# Fitting a helical minibinder to a DUF1885 family protein

A protein surface that mixes oily side chains with charged ones poses a double problem. A binder has to cover the nonpolar groups closely enough to displace water, while finding partners for any polar groups it buries. The target here, a DUF1885 family protein from Bacillales, presents such a mixture across its strands and loops.

Target sequence: MKLQSAYIYFVDGSTAASASIDDVKAKFTRYVDMTTKTGKQLGWTYADAAFPYTLEERPDGKDAWFLLKGKDPNMYKAIVVGVGSKNENGSEKHYIQVSLPESATHGDKNKANEYCRYLARDYKAELHLFNNRIQYFQPRKP

Starting minibinder, 79 residues: SLEERNRRANARLSRIFRRFLRAVEAGRSERVVEAIAREFESFARRASAGGLNSLDNIFAAFQFERSVAKYRDEVAQRQ

This is the structural model for those sequences.
Amino acid sequence: MKLQSAYIYFVDGSTAASASIDDVKAKFTRYVDMTTKTGKQLGWTYADAAFPYTLEERPDGKDAWFLLKGKDPNMYKAIVVGVGSKNENGSEKHYIQVSLPESATHGDKNKANEYCRYLARDYKAELHLFNNRIQYFQPRKP
Amino acid sequence: SLEERNRRANARLSRIFRRFLRAVEAGRSERVVEAIAREFESFARRASAGGLNSLDNIFAAFQFERSVAKYRDEVAQRQ
Repeated sequence: MKLQSAYIYFVDGSTAASASIDDVKAKFTRYVDMTTKTGKQLGWTYADAAFPYTLEERPDGKDAWFLLKGKDPNMYKAIVVGVGSKNENGSEKHYIQVSLPESATHGDKNKANEYCRYLARDYKAELHLFNNRIQYFQPRKP
Repeated sequence: SLEERNRRANARLSRIFRRFLRAVEAGRSERVVEAIAREFESFARRASAGGLNSLDNIFAAFQFERSVAKYRDEVAQRQ
């Protein structure tokens, strides 16, 4: 089973140098709160459509990653979210990793892209998508 | 049953993963360590293609992928 990953890199111009796993969980909590407000305004169960997952921690993930477990596994299976760093030219480059299992549904792929853009926009980060395209949300230097 | 087949697949993934970790800790050659990694990846791919996609199996694959990446980074730094 091979996972496909997208990466959100913290770069010059980002709102932070890194994020803890708890910081990332808080972004998803805010996402859910925002979509819940939209749902009440429109009279729909919009929040379940926007975030069809339960956030689940596992002991072997500790402070490094968590699971978005699909509420209806036929429609949404799973997304894995983690934080990490890599050595780049002698310095640490921090990132958020969003991973899709090989069994991911079409719904998982769509939601993972949506969540990647949400996180990258919010952090003003550099997003490396599942298809190797790069999106830049950091401000340009004047 | 599907549940039982998923449990058996997870057990095999776990055994291969332990062999990988032991080989890394023992300082076995890159060729030996990478061969075990290919064994894991090959079985995980077949299990996924066979519909054995339990959350436990997804976690095992993610954990392994991160461990392999760490190993490869450490090898690259020594060169």

All structures here are computed, so every effect on binding is a prediction and none is a measurement. Each mutant is compared with the baseline, the best design up to that point, and replacements always refer to the binder. The starting design has no reliably modelled position on the target, so its contacts cannot be assigned.

## Helix 3 and the residues leading into it

R45N/F62P exchanges an arginine in helix 2 for asparagine and a phenylalanine in helix 3 for proline. The model suggests that the pair leaves affinity lower than before. The mutant has no dependable placement either. Proline lacks the backbone NH used in helical hydrogen bonds and may disturb helix 3, but the two effects cannot be separated.

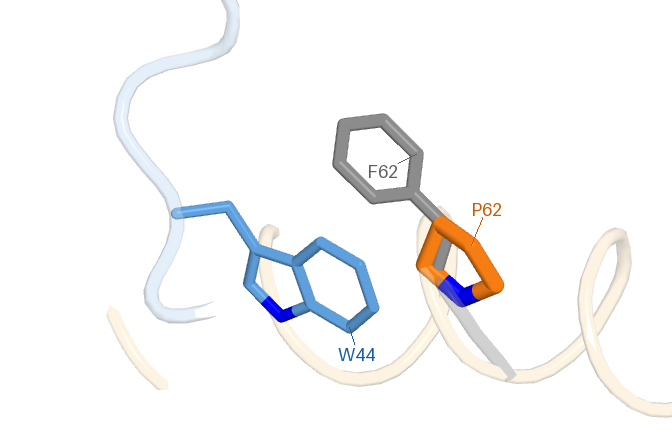
F62P near target Trp44, with the old binder laid onto the new pose, the old side chain in gray, the new one in orange and the target in blue. These views use one predicted model apiece and draw its polar contacts as dashes; a bond that most other predictions lack is treated as absent in the text.

F59N trades an aromatic ring in helix 3 for a small polar amide. It is predicted to weaken binding. Losing nonpolar surface could be the cause, though there are no trustworthy contacts to confirm it.

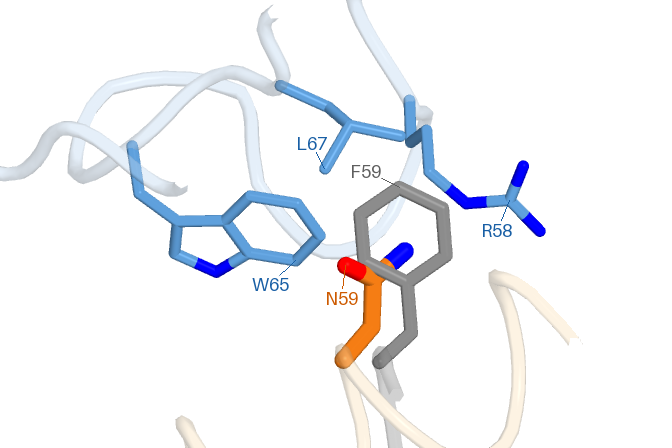
F59N with target Arg58, Trp65 and Leu67.

D56E lengthens an acidic side chain in helix 3 by one methylene. Versus the baseline, this mutant is predicted to be the weaker binder. Its placement is unresolved, but the unchanged charge suggests that reach or flexibility matters.

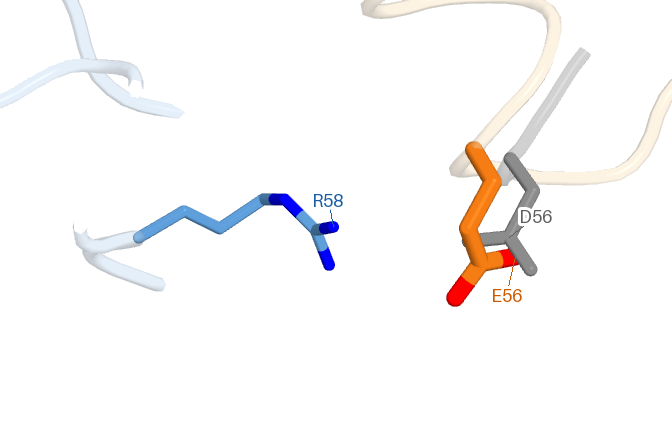
D56E beside target Arg58.

S54W puts a bulky indole in place of a small hydroxyl group in the loop before helix 3. Compared with the baseline, it produces looser computed binding. The loop may accommodate the ring poorly, although the complex is too uncertain to show this.

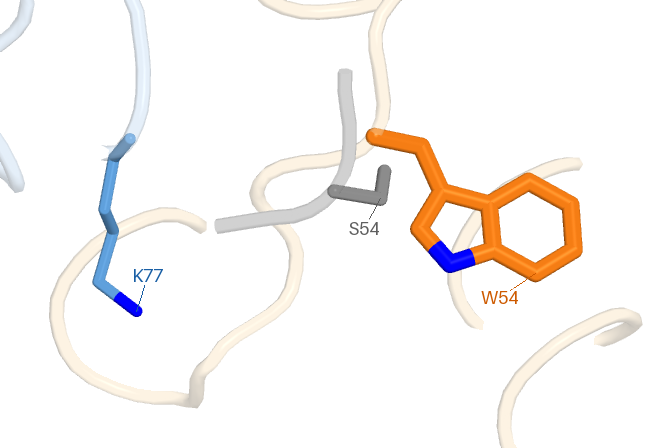
S54W beside target Lys77.

I58L moves the branch point of a helix 3 side chain while preserving its size. Modelled affinity ends up lower than before. Both residues are hydrophobic, so shape may be responsible, but no reliable interface emerges.

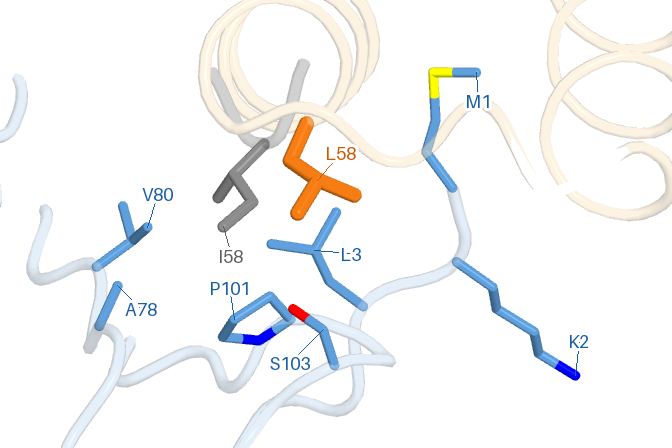
I58L among target residues including Leu3, Ala78, Val80 and Pro101.

I58M/A61I gives the same position a flexible methionine and enlarges an alanine one turn along the helix. Together they weaken predicted binding. With the docking still unsettled, neither replacement can be singled out.

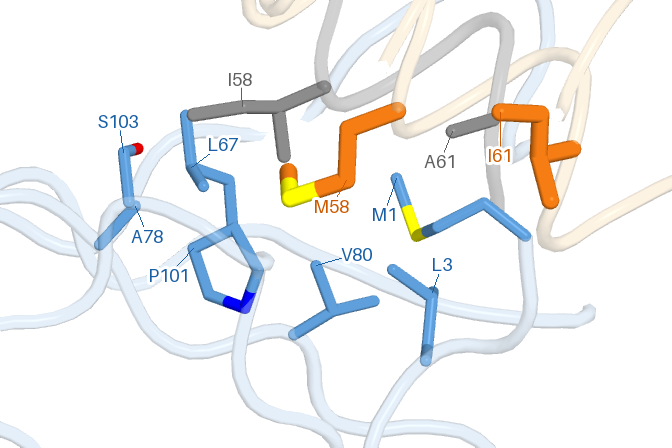
I58M/A61I with target residues including Met1, Leu3, Leu67 and Pro101.

F62L replaces a flat ring in helix 3 with a smaller, branched hydrocarbon. The mutant is expected to be a weaker binder than the baseline. It supplies no firm contacts, but hints that hydrophobicity alone is insufficient here.

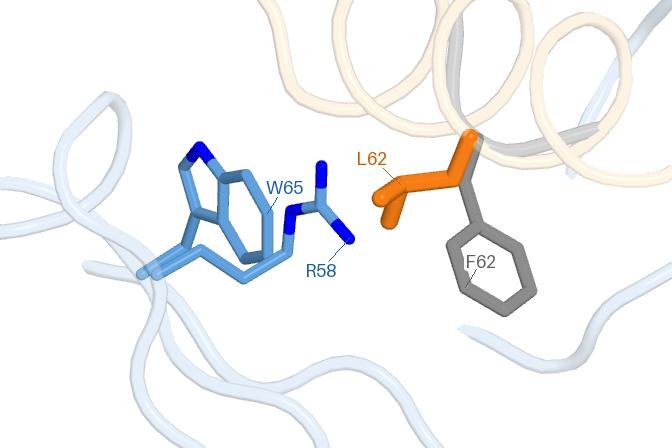
F62L near target Arg58 and Trp65, with the old binder laid onto the new pose.

## Helix 1 and the far end of helix 3

F17L/Q77R shrinks a hydrophobic residue in helix 1 and adds a positive charge near the binder's C-terminus. Compared with the baseline, still the starting design, it produces tighter predicted binding, and both replacements are carried forward.

The binder now has a credible position on the target. Its Arg77 rests against target Asn87, while its Leu17 makes no consistent contact. It is tempting to credit the arginine, but the leucine could alter how the binder's helices fit together, and neither is tested alone.

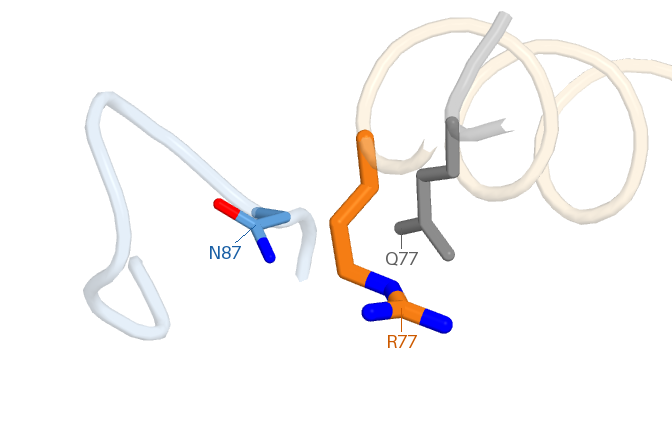
Q77R beside target Asn87.

## The strand surface and its edges

F62G removes the ring that lies against target Leu3, Trp65, Val80, Gln97 and Ser99. The model suggests that this leaves affinity far lower than before. The binder loses its defined placement. Glycine probably costs twice, uncovering a broad patch of the target's strands and making helix 3 more flexible.

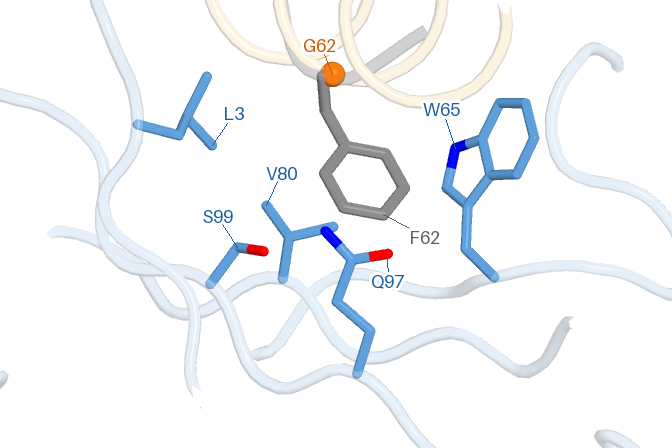
F62G laid onto the earlier design's pose, with target Leu3, Trp65, Val80, Gln97 and Ser99.

S48K alters a helix 2 serine that touches target Met1 and hydrogen-bonds to target Glu102. The replacement weakens modelled binding, and the docking becomes uncertain. Lysine near glutamate looks attractive on paper, but such a long side chain may not fit where a short hydroxyl already reaches its partner.

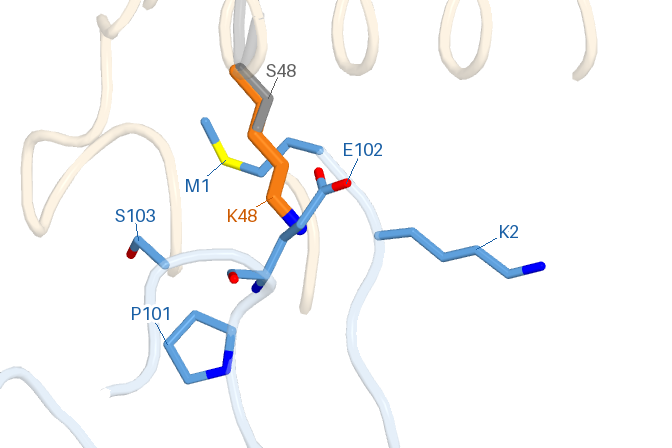
S48K laid onto the earlier design's pose, with target residues including Met1, Lys2 and Glu102.

## Helix 1

N6E introduces a negative charge at an asparagine that has no persistent contact with the target. Versus the baseline, the mutant is predicted to be the stronger binder, and it becomes the new baseline.

Binder Glu6 makes no lasting contact either. Elsewhere, binder Phe59 gains a contact with target Gly61 and loses one with target Leu67, which does not clearly explain the result. An indirect effect on helix stability or overall charge is possible.

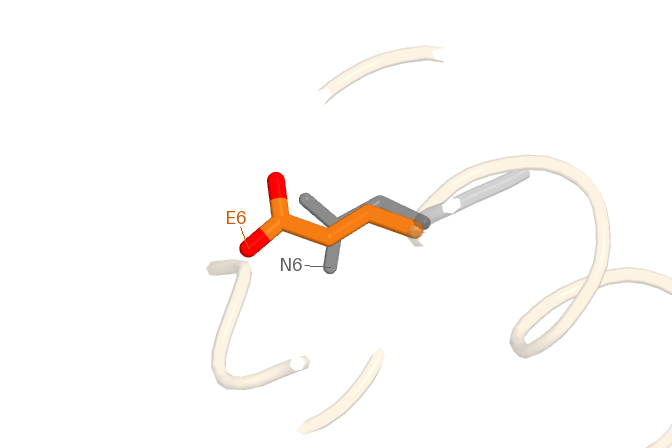
N6E, with no target residue close enough to be drawn.

## The contact face of helix 3

F62L returns on this baseline, where the ring meets target Leu3, Trp65, Val80, Gln97 and Ser99. It produces far looser computed binding, with no settled arrangement for the complex. Leucine, unlike glycine, is well suited to helices, so the likelier problem is the loss of the ring's breadth and flat shape.

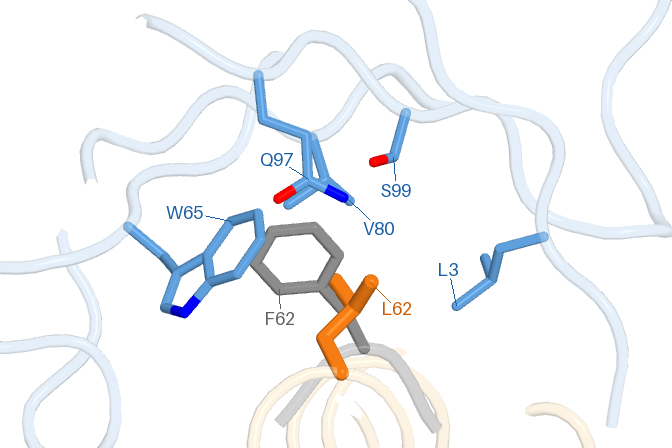
F62L with target Leu3, Trp65, Val80, Gln97 and Ser99.

D56M substitutes a neutral methionine for the aspartate that forms a salt bridge with target Arg58. The model puts affinity far lower than before and can no longer place the binder reliably. Losing the charge pair is the probable cause. The earlier D56E result, obtained on the starting design, suggests that aspartate's short reach matters as well.

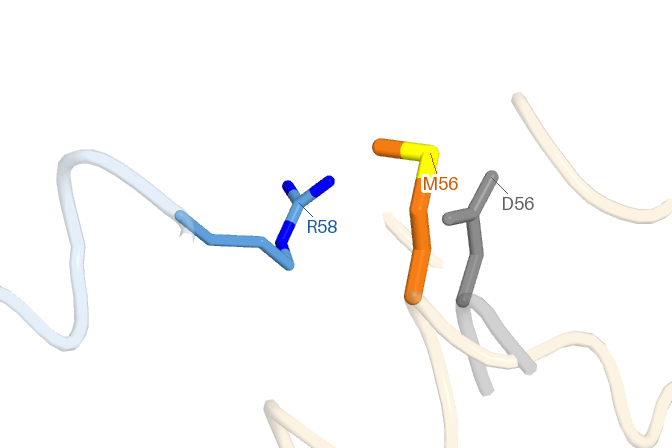
D56M beside target Arg58.

R66Q changes an arginine that leans on target Trp65 and hydrogen-bonds to the backbone of target Val83. It leaves predicted binding about unchanged. The glutamine still touches Trp65 and hydrogen-bonds to target Gln97 instead, so one polar interaction seems to compensate for another. The baseline keeps its arginine.

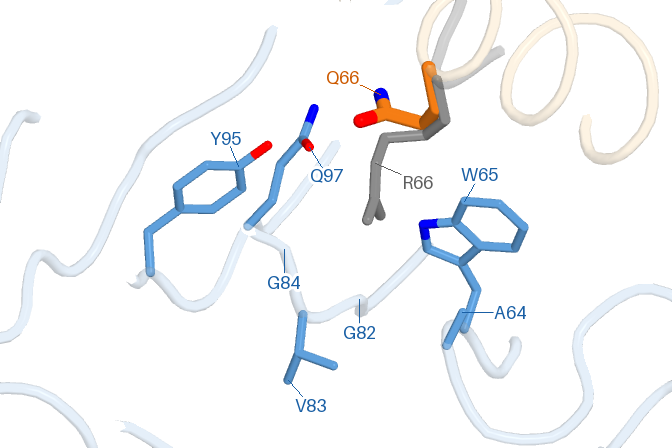
R66Q with target residues including Trp65, Val83 and Gln97.

D56P/E65R replaces both the aspartate paired with target Arg58 and a glutamate that touches target Leu3 and hydrogen-bonds to its backbone. This mutant is expected to be by far the weaker binder. No dependable interface remains. Proline removes the salt bridge and may distort the helix, while arginine reverses a charge and cannot accept a hydrogen bond as glutamate does. Either or both could be responsible.

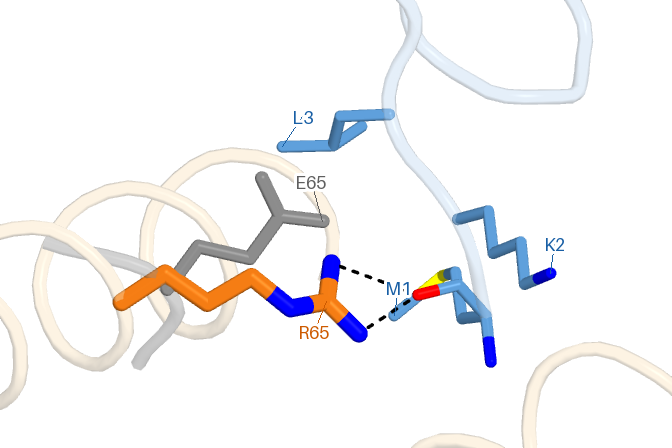
E65R with target Met1, Lys2 and Leu3.

## Nonpolar contacts at the target's N-terminus and strands

A61V adds two methyl groups to a helix 3 alanine that touches target Met1. Compared with the baseline, it produces looser modelled binding. The valine reaches both Met1 and Leu3 of the target, but binder Asn57 loses Met1 and binder Phe59 loses target Gly61. The extra bulk may nudge the helix away from its other partners.

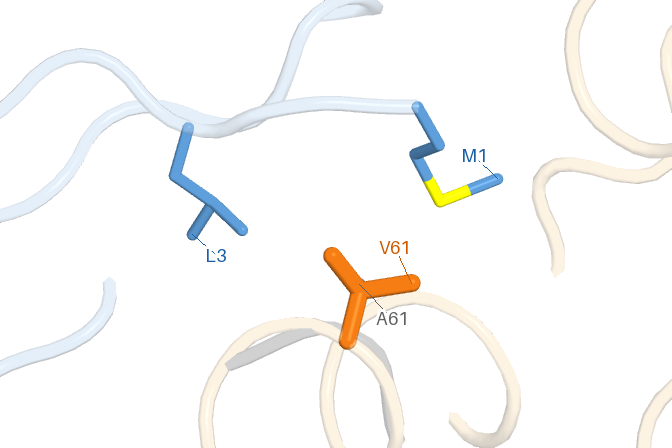
A61V with target Met1 and Leu3.

F59L puts leucine in place of the helix 3 ring that contacts target Arg58, Asp60, Gly61 and Trp65. The model suggests that this leaves affinity far higher than before, and the replacement joins the baseline.

The leucine keeps target Arg58 and Trp65, but exchanges the loop residues Asp60 and Gly61 for the nonpolar strand residues Leu67 and Val80. Binder Gln63 gains a hydrogen bond to target Asp60, and binder Arg66 now touches and hydrogen-bonds to target Gln97. Meanwhile, binder Leu55 loses target Leu67, and binder Phe62 loses target Gln97.

Leucine probably fits the hydrophobic patch better while leaving Asp60 available to a polar partner. Since F59N lowers the starting design's predicted affinity, being smaller is apparently useful only if the side chain also stays nonpolar.

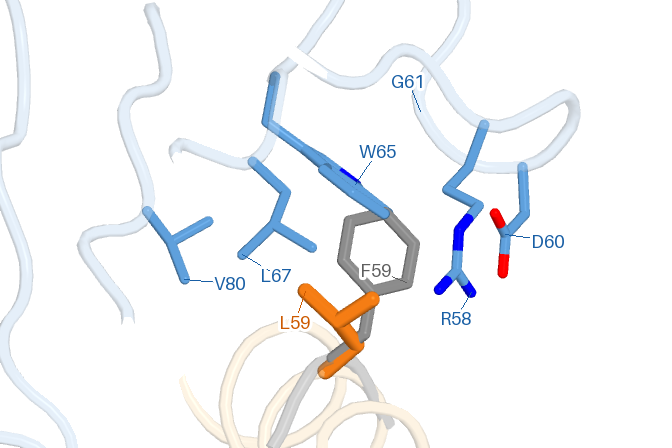
F59L with target Arg58, Asp60, Gly61, Trp65, Leu67 and Val80.

A61I places isoleucine at the alanine that still rests on target Met1. It is predicted to weaken binding. The new side chain touches target Met1 and Leu3, binder Asn57 again loses Met1, and binder Glu65 shifts its packing from target Leu3 to Lys2. As with valine, a larger branched residue appears to gain contact at its neighbors' expense.

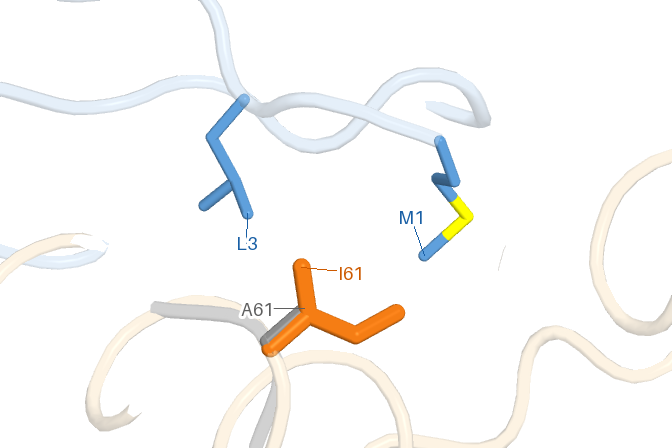
A61I with target Met1 and Leu3.

L52V/F62L shortens a loop leucine that only grazes target Met1 and replaces the ring lying on target Leu3, Trp65, Val80 and Ser99. Versus the baseline, the mutant is predicted to be a much weaker binder, and its position on the target becomes unclear. The results for F62L alone make the missing ring the likely cause, while the effect of L52V remains unknown.

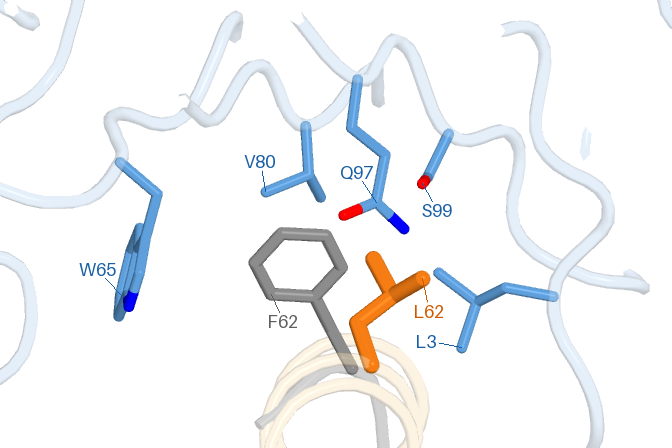
F62L laid onto the earlier design's pose, with target Leu3, Trp65, Val80 and Ser99.

## The whole interface

The best design carries N6E/F17L/F59L/Q77R. It is predicted to bind far better than the starting design, and its interface is modelled with confidence.

Final sequence: SLEERERRANARLSRILRRFLRAVEAGRSERVVEAIAREFESFARRASAGGLNSLDNILAAFQFERSVAKYRDEVARRQ

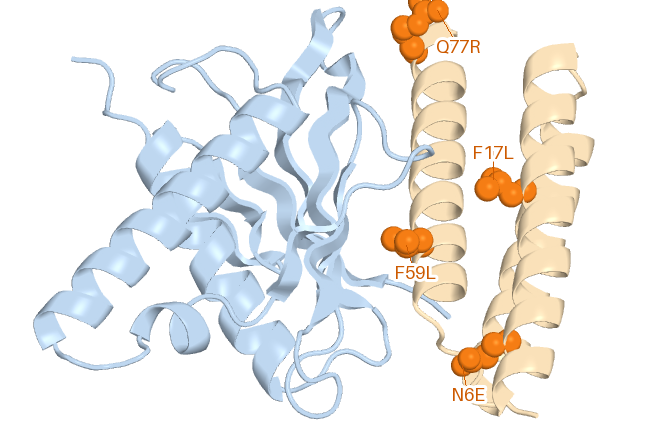
The final complex, with the target in pale blue, the binder in pale orange and the side chains that differ from the start as orange spheres.

The predictions favor a binder that lays helix 3 across the target's strands with closely fitted hydrophobic side chains. Binder position 62 calls for phenylalanine over target Leu3, Trp65 and Val80, whereas position 59 does best with leucine against target Trp65, Leu67 and Val80. Beside them, the binder's small Ala61 suits target Met1. Its Ile58, which contacts target Lys77 and Pro101, is also preferred, though on less certain evidence.

Around this center, the predictions favor short polar partners: binder Asp56 for target Arg58, and binder Ser48 for target Glu102. Binder position 66 accepts arginine or glutamine, each of which finds a hydrogen bond. The binder's Glu6 is favored for unclear reasons, while support for its Leu17, Glu65 and Arg77 comes only from paired replacements.

For predicted affinity, the changes to avoid in the binder are removing the ring at 62, making 59 polar, lengthening or neutralizing the acid at 56, and adding bulk at 48, 54 or 61. Proline and glycine are probably best kept out of the contact helix as well.